Designing a helical minibinder against a Planctomycetota RNA 2',3'-cyclic phosphodiesterase

This site poses a problem of mixed chemistry. Arginines and histidines lie among aromatic side chains on the target's strands and loops, alongside a loop rich in proline and other nonpolar residues. A binder has to cover the greasy surfaces without stranding the charged and hydrogen-bonding groups between them. The starting design is an acidic, three-helix protein of 64 residues.

Target sequence: MSRTRTFVAVDVSDGVRSRAARLITHLRSEIKVSWVAPANMHITLKFLGDQTDEAVAAICRAVQEGAAAVDPFEFTCQGAGAFPDIRRPRTLWVGVTEGLEEFRQLHAAVDAALARQRFPQDRQQFRPHLTIGRVRAAGPQAQSLGEALNAYQDFDAGSTVVDEVIVYASELAPSGPTYEVLARAPLGA

Starting binder: MSDEEFWKKTKEYLKDYIDEFIKFYKEFKEEEPDYTLREIAEEFLSQLFDVFGREEEFAEMLSQ

A model of the two together, with the target as the first chain:
């Protein structure tokens, strides 16, 4: 029986993709990083892992219900940072500044709708971010990357209007994950 | 961190996905033959942790 690796996300605007790609070119010149392709850029709402076909159908219905309860809104991607922190960068991201409260409301509505279909609720606070790259096992370059990121702590990638939530399937690949749209769920319907 | 510490912390994650990892490893090795087993495992696990919402946890683990 096949399983589908499933997650729920919003896309970022073409403007955000372009500006994040430009940031990547400024960072790339010195650093061994697995950079996220602009077409793959998204902000994840919910990670669901490997799911049966029946579970995917339930996920898509729940996400449609949750998204419909929330009006479209705008958010801004701003501020380059890293996990675990900028001095030890392993995962590179751009944060979200404007629209955080609306984003949290969308997450809560989707999470609650999934919970009604018996998917576990998130216990950690929702902290939206746009992952742009992952550091390969590179020793001393990590310090120079942190210094480069520091110059972009106020970087403004621009805004996105959220009018739908997307259910994605993913598959791991050497060049980076590939994604397939399983469902699109309009907000405010 | 040392290779020994890396494998101690990560092998149970790879065990659950061993068939997928073997396929990933073979494909990666054909494109990038100079990468070590550990480097390829790090990339696989990084992608895996990301799609399971645990990318910050994995980044923290590798930074110890």
């Amino acid at each position: 029986m096949s399983r589908t690796r499933t997650f729920v996300a919003v896309d970022v605007s073409d403007g955000v993709r372009s500006r994040a790609a430009r940031l990547i070119t400024h960072l790339r010149s010195e650093i061994k990083v697995s950079w996220v392709a602009p077409a793959n850029m998204h902000i994840t709402l919910k990670f669901l892992g490997d799911q049966t076909d029946e579970a995917v159908a339930a996920i898509c219905r729940a996400v449609q219900e949750g998204a419909a309860a929330v009006d479209p809104f705008e958010f801004t991607c701003q501020g380059a940072g890293a996990f675990p922190d900028i001095r030890r960068p392993r995962t590179l991201w751009v944060g979200v500044t404007e629209g955080l409260e609306e984003f949290r409301q969308l997450h809560a509505a989707v999470d609650a709708a999934l919970a009604r279909q018996r998917f576990p609720q998130d216990r950690q606070q929702f902290r939206p971010h746009l992952t742009i790259g992952r550091v390969r096992a590179a020793g001393p370059q990590a310090q120079s990357l942190g210094e480069a990121l520091n110059a972009y702590q106020d970087f403004d990638a621009g805004s996105t209007v959220v009018d739908e939530v997307i259910v994605y399937a993913s598959e791991l690949a050497p060049s980076g994950p590939t994604y397939e749209v399983l469902a699109r769920a309009p907000l405010g319907a | 961190m040392s290779d020994e510490e890396f494998w101690k912390k990560t092998k149970e994650y790879l065990k659950d996905y061993i068939d997928e990892f073997i396929k990933f490893y073979k494909e990666f090795k054909e494109e990038e033959p100079d990468y070590t087993l550990r480097e390829i495992a790090e990339e696989f696990l990084s992608q895996l942790f990301d799609v399971f919402g645990r990318e910050e946890e994995f980044a923290e683990m590798l930074s110890q």

All structures here are computed, and every effect on binding is a prediction rather than a measurement. Mutations refer to the binder, and each variant is built on and compared with the current lead, initially the starting design.

1. E42M+Q47M+E56M is predicted to be strongly deleterious. In the starting design, E42 on helix 2 and E56 on helix 3 form salt bridges with the target's R90 and R127. Q47, also on helix 2, lies against target L172, G176 and P177 and hydrogen bonds to the backbone of A173. Methionine cannot replace these polar interactions, which may explain why the variant has no reliable docked position. The loss cannot be assigned to any one mutation, and none is kept.

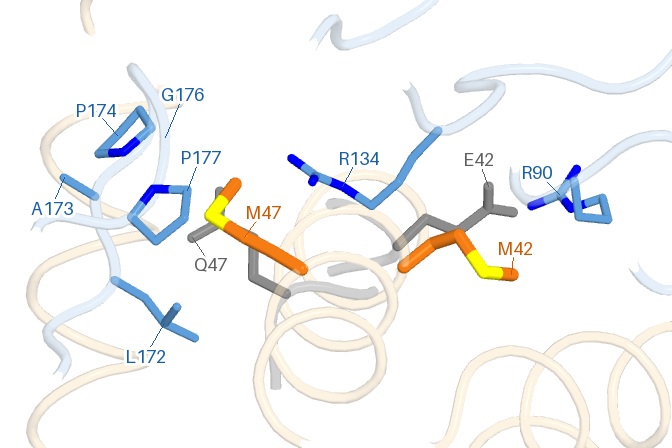
Binder mutations Q47M and E42M near target R90, R134 and the L172 loop, with old side chains in gray, new ones in orange and target residues in blue. Each close-up shows one of several predicted models, with close polar atoms joined by dashes; a bond that most other predictions lack is treated as absent in the text.

2. F52M outperforms the starting design in silico and becomes the current lead. The helix 2 phenylalanine rests on target G49, whereas methionine meets target F47. A flexible nonpolar chain plausibly fits that aromatic surface better than a rigid ring does. Elsewhere, binder E43 gains a salt bridge to target R134, while V51 and S63 lose contact with target R5 and R88, respectively.

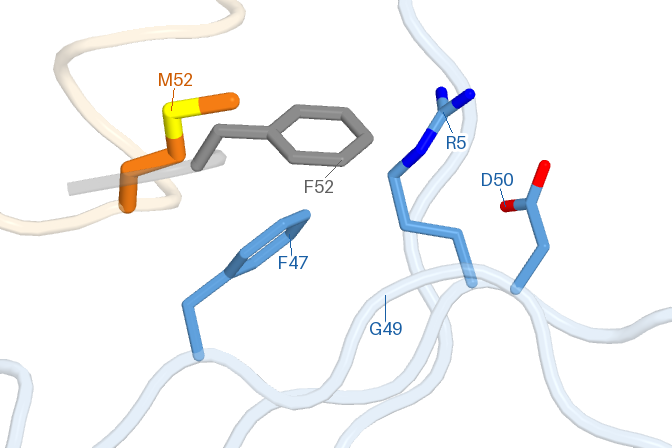
F52M beside target R5, F47, G49 and D50.

3. Q47N is predicted to be deleterious and is set aside. The shorter amide still touches target L172 and finds a hydrogen bond to R134, but gives up G176, P177 and the bond to the A173 backbone. Binder E43 also loses its bridge to R134. Glutamine's extra methylene appears necessary to reach into the loop.

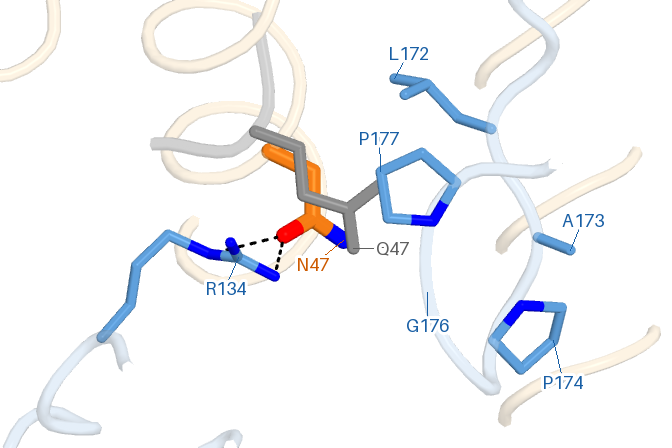
Q47N with target R134, L172, A173, P174, G176 and P177.

4. E31K is predicted to be neutral, so the current lead stands. The helix 1 glutamate only grazes target P174, and lysine finds no lasting partner. Binder Y35 gains a hydrogen bond to target K32 and S63 regains R88, with no net benefit. Position 31 seems too peripheral for its charge to matter.

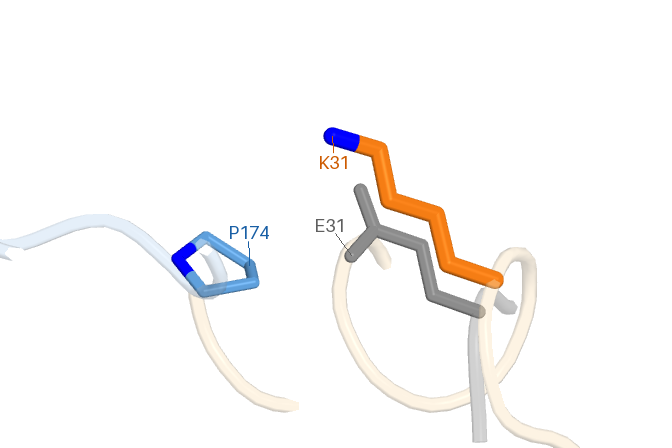
E31K near target P174.

5. Q47F underperforms badly in silico and is dropped. The ring lies against target L172 and P177 but cannot hydrogen bond to the A173 backbone. Binder D50 gains a bond to target T131, while E43 loses R134 and L48 loses L172. Together with Q47N, this suggests that the loop needs a polar group at the right distance, and that nonpolar bulk is no substitute.

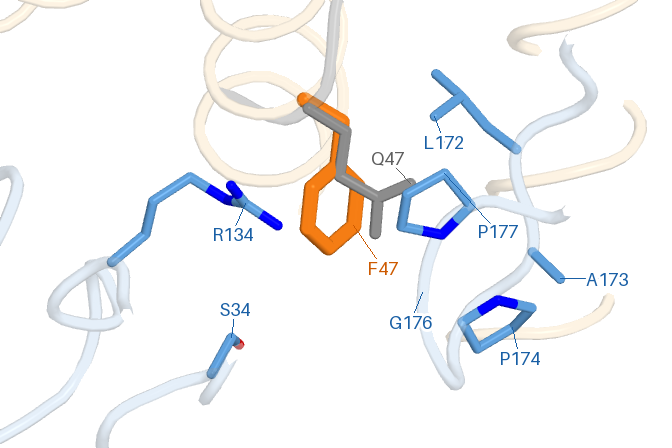
Q47F with target S34, R134 and the loop from L172 to P177.

6. E60P is predicted to be strongly deleterious and is not retained. Both side chains touch target P84, but proline lacks a backbone NH and probably distorts helix 3. The interface shifts elsewhere: binder E42 loses its salt bridge to target R90, while L48 picks up target R5 and D50 bonds to T131.

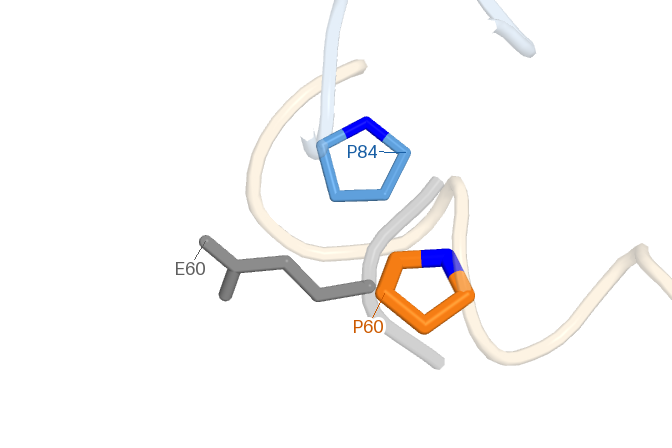
E60P next to target P84.

7. V51I is predicted to be beneficial and is carried forward. Valine on helix 2 already contacts target F7 and F47. Isoleucine keeps these, reaches target R5 and Y179, and forms a hydrogen bond to T44 through its backbone. Binder F28 also gains contact with target R136. The added methylene likely fills spare room in this largely aromatic pocket.

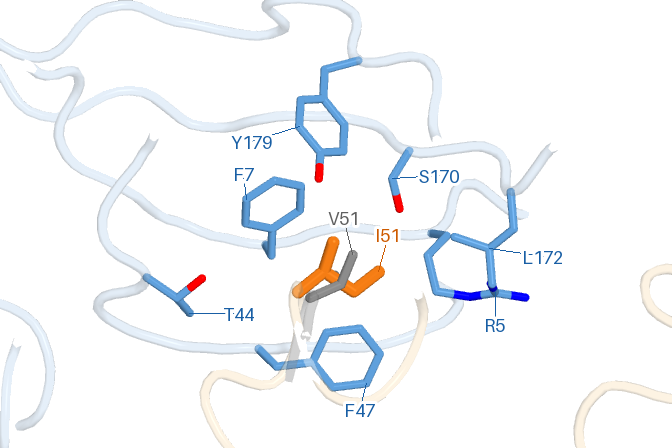
V51I among target R5, F7, T44, F47, S170, L172 and Y179.

8. E55K falls far below the current lead in silico and is discarded. On helix 3, lysine retains the glutamate's contacts with target F83, T91 and H129, including hydrogen bonds to H129 and T131. The contacts therefore do not explain the loss. One reasonable inference is that a positive charge is unwelcome in this basic region.

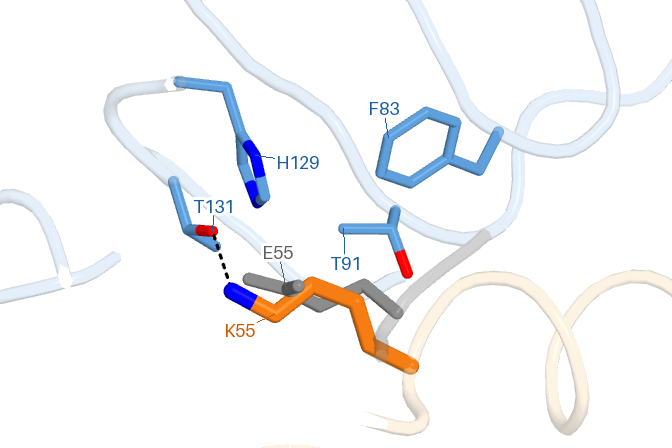
E55K with target F83, T91, H129 and T131.

9. S46G outperforms the current lead in silico and replaces it. The helix 2 serine hydrogen bonds to target R134, which glycine only brushes. Losing a bond and introducing a residue that usually weakens helices would ordinarily be costly, so the contacts leave this gain unexplained. Removing the side chain may give the arginine more room.

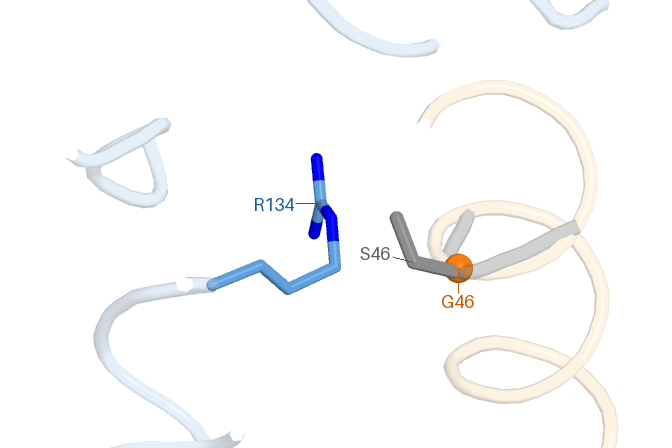
S46G beside target R134.

10. F28M is predicted to be neutral and is not adopted. The helix 1 phenylalanine touches target R136 and P174, while methionine keeps only P174. The ring's contact with the arginine appears dispensable.

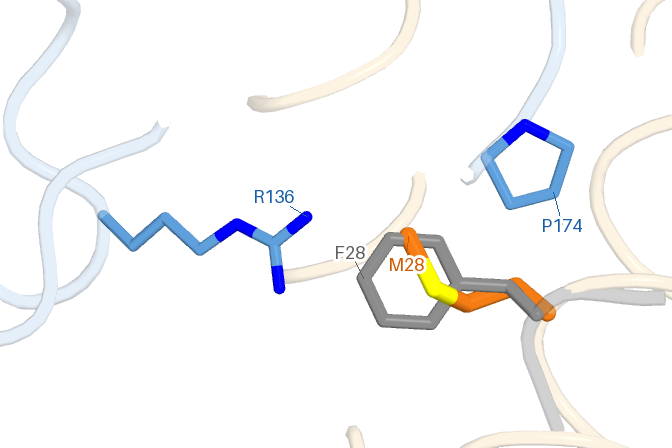
F28M with target R136 and P174.

11. Y35W performs on a par with the current lead in silico, so tyrosine stays. In the loop after helix 1, either ring lies against target R136. Aromatic faces suit arginine, but the larger indole finds no additional partner.

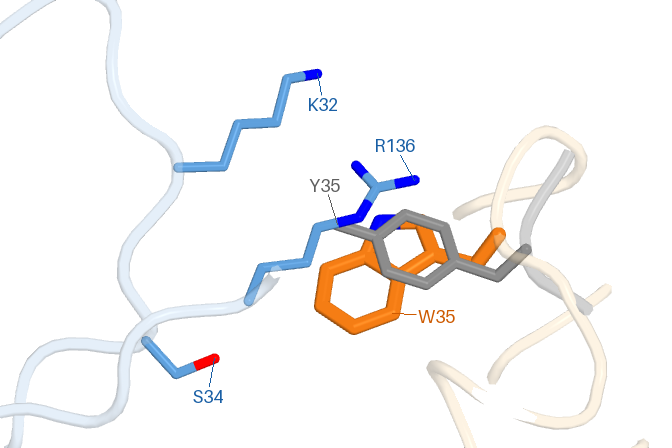
Y35W near target K32, S34 and R136.

12. M52E is predicted to be highly deleterious, and methionine is retained. Glutamate still touches target F47, and binder D50 gains a hydrogen bond to target T131. However, a carboxylate against a phenyl ring probably sheds water without finding a compensating charge. The target's many arginines do not make acid welcome everywhere.

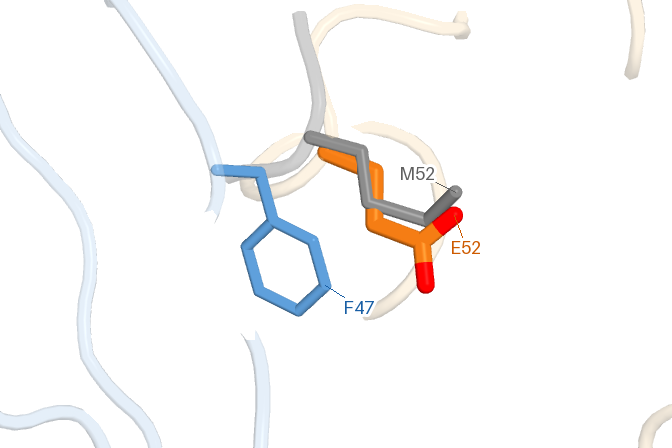
M52E against target F47.

13. Y17N+E20S+E55D is predicted to be beneficial, and all three mutations enter the current lead. On helix 1, Y17 rests against target R5, while E20 forms a salt bridge with R5 and bonds to the backbone of target L172. The smaller N17 and S20 instead both hydrogen bond to R5. D55 gives up target F83 but keeps its charge, its contact with T91 and its bonds to H129 and T131. Elsewhere, binder L48 gains target L172, Y35 loses R136, and D50 loses its salt bridge to R134. Shorter side chains may let the helices seat better, but no single mutation can be credited.

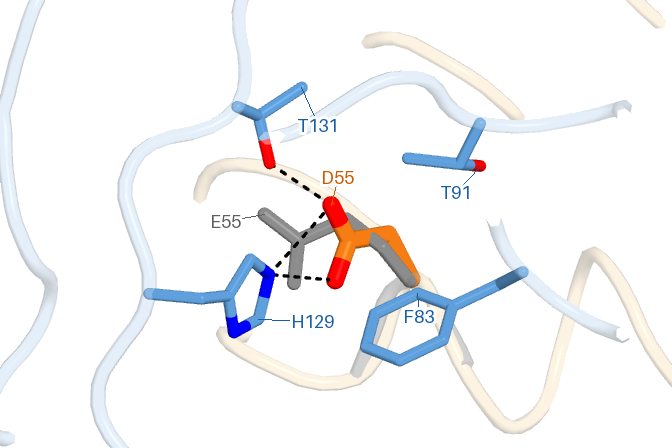
E55D with target F83, T91, H129 and T131.

14. F28Y is predicted to be neutral and is left out. Tyrosine preserves the contact with target P174 and adds a hydrogen bond to R136. As with F28M, changing the interaction with this arginine makes little difference, perhaps because water competes for it.

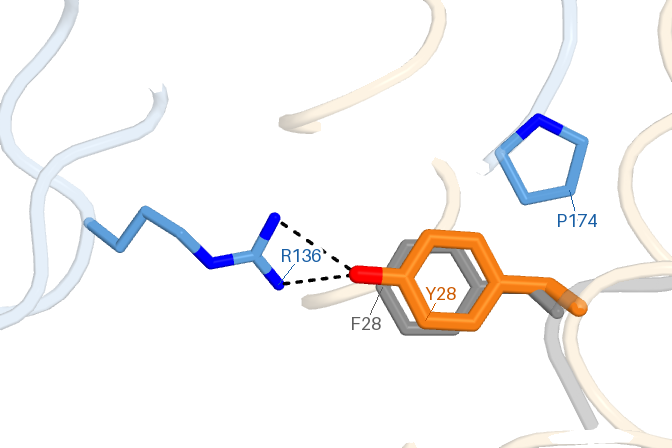
F28Y with target R136 and P174.

15. E43R roughly matches the current lead in silico and is not taken forward. The helix 2 glutamate hydrogen bonds to target S34 and forms salt bridges with R134 and R136. Arginine keeps the S34 bond but loses the bridges and lies against R136, bringing like charges together. Binder D50 recovers its bridge to R134 and E60 regains target P84, which may offset the cost.

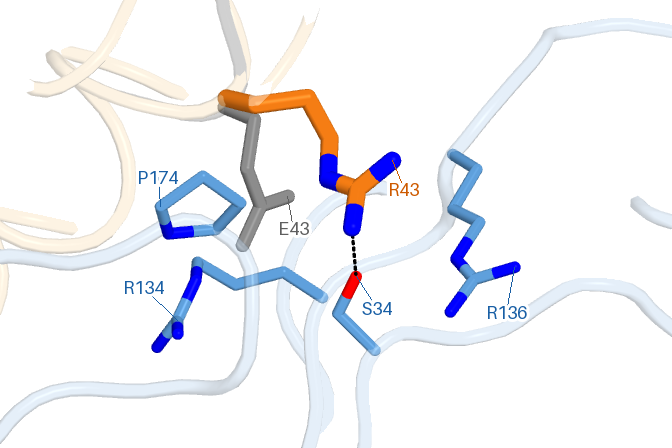
E43R with target S34, R134, R136 and P174.

The best design overall is variant 13, which carries Y17N+E20S+S46G+V51I+F52M+E55D. It greatly outperforms the starting design in silico, and its interface is modelled with confidence.

Final binder: MSDEEFWKKTKEYLKDNIDSFIKFYKEFKEEEPDYTLREIAEEFLGQLFDIMGRDEEFAEMLSQ

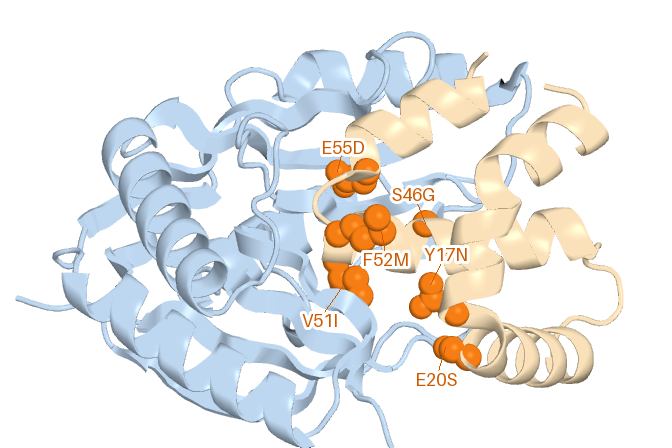
The final complex, with the target in pale blue, the binder in pale orange and side chains that differ from the start as orange spheres.

The predictions favor an interface centered on helix 2. Binder position 51 suits isoleucine, which reaches into the pocket around target F7, F47 and Y179, and position 52 suits flexible, nonpolar methionine against target F47. Position 47 favors glutamine, long and polar enough to bond to the target's A173 backbone, and position 46 does better with glycine than serine. Binder F24, F44 and L48 cover target L172, although no variant tests them.

Around this core, the predictions favor an acid at binder position 55, facing target H129 and T131. Small polar residues at 17 and 20, facing target R5, are supported only in combination with D55. Positions 28, 31, 35 and 43 tolerate the substitutions tried, without gain. The changes to avoid are shortening Q47 or making it aromatic, placing acid at 52 or lysine at 55, putting proline at 60 in helix 3, and replacing E42, Q47 and E56 together with methionine.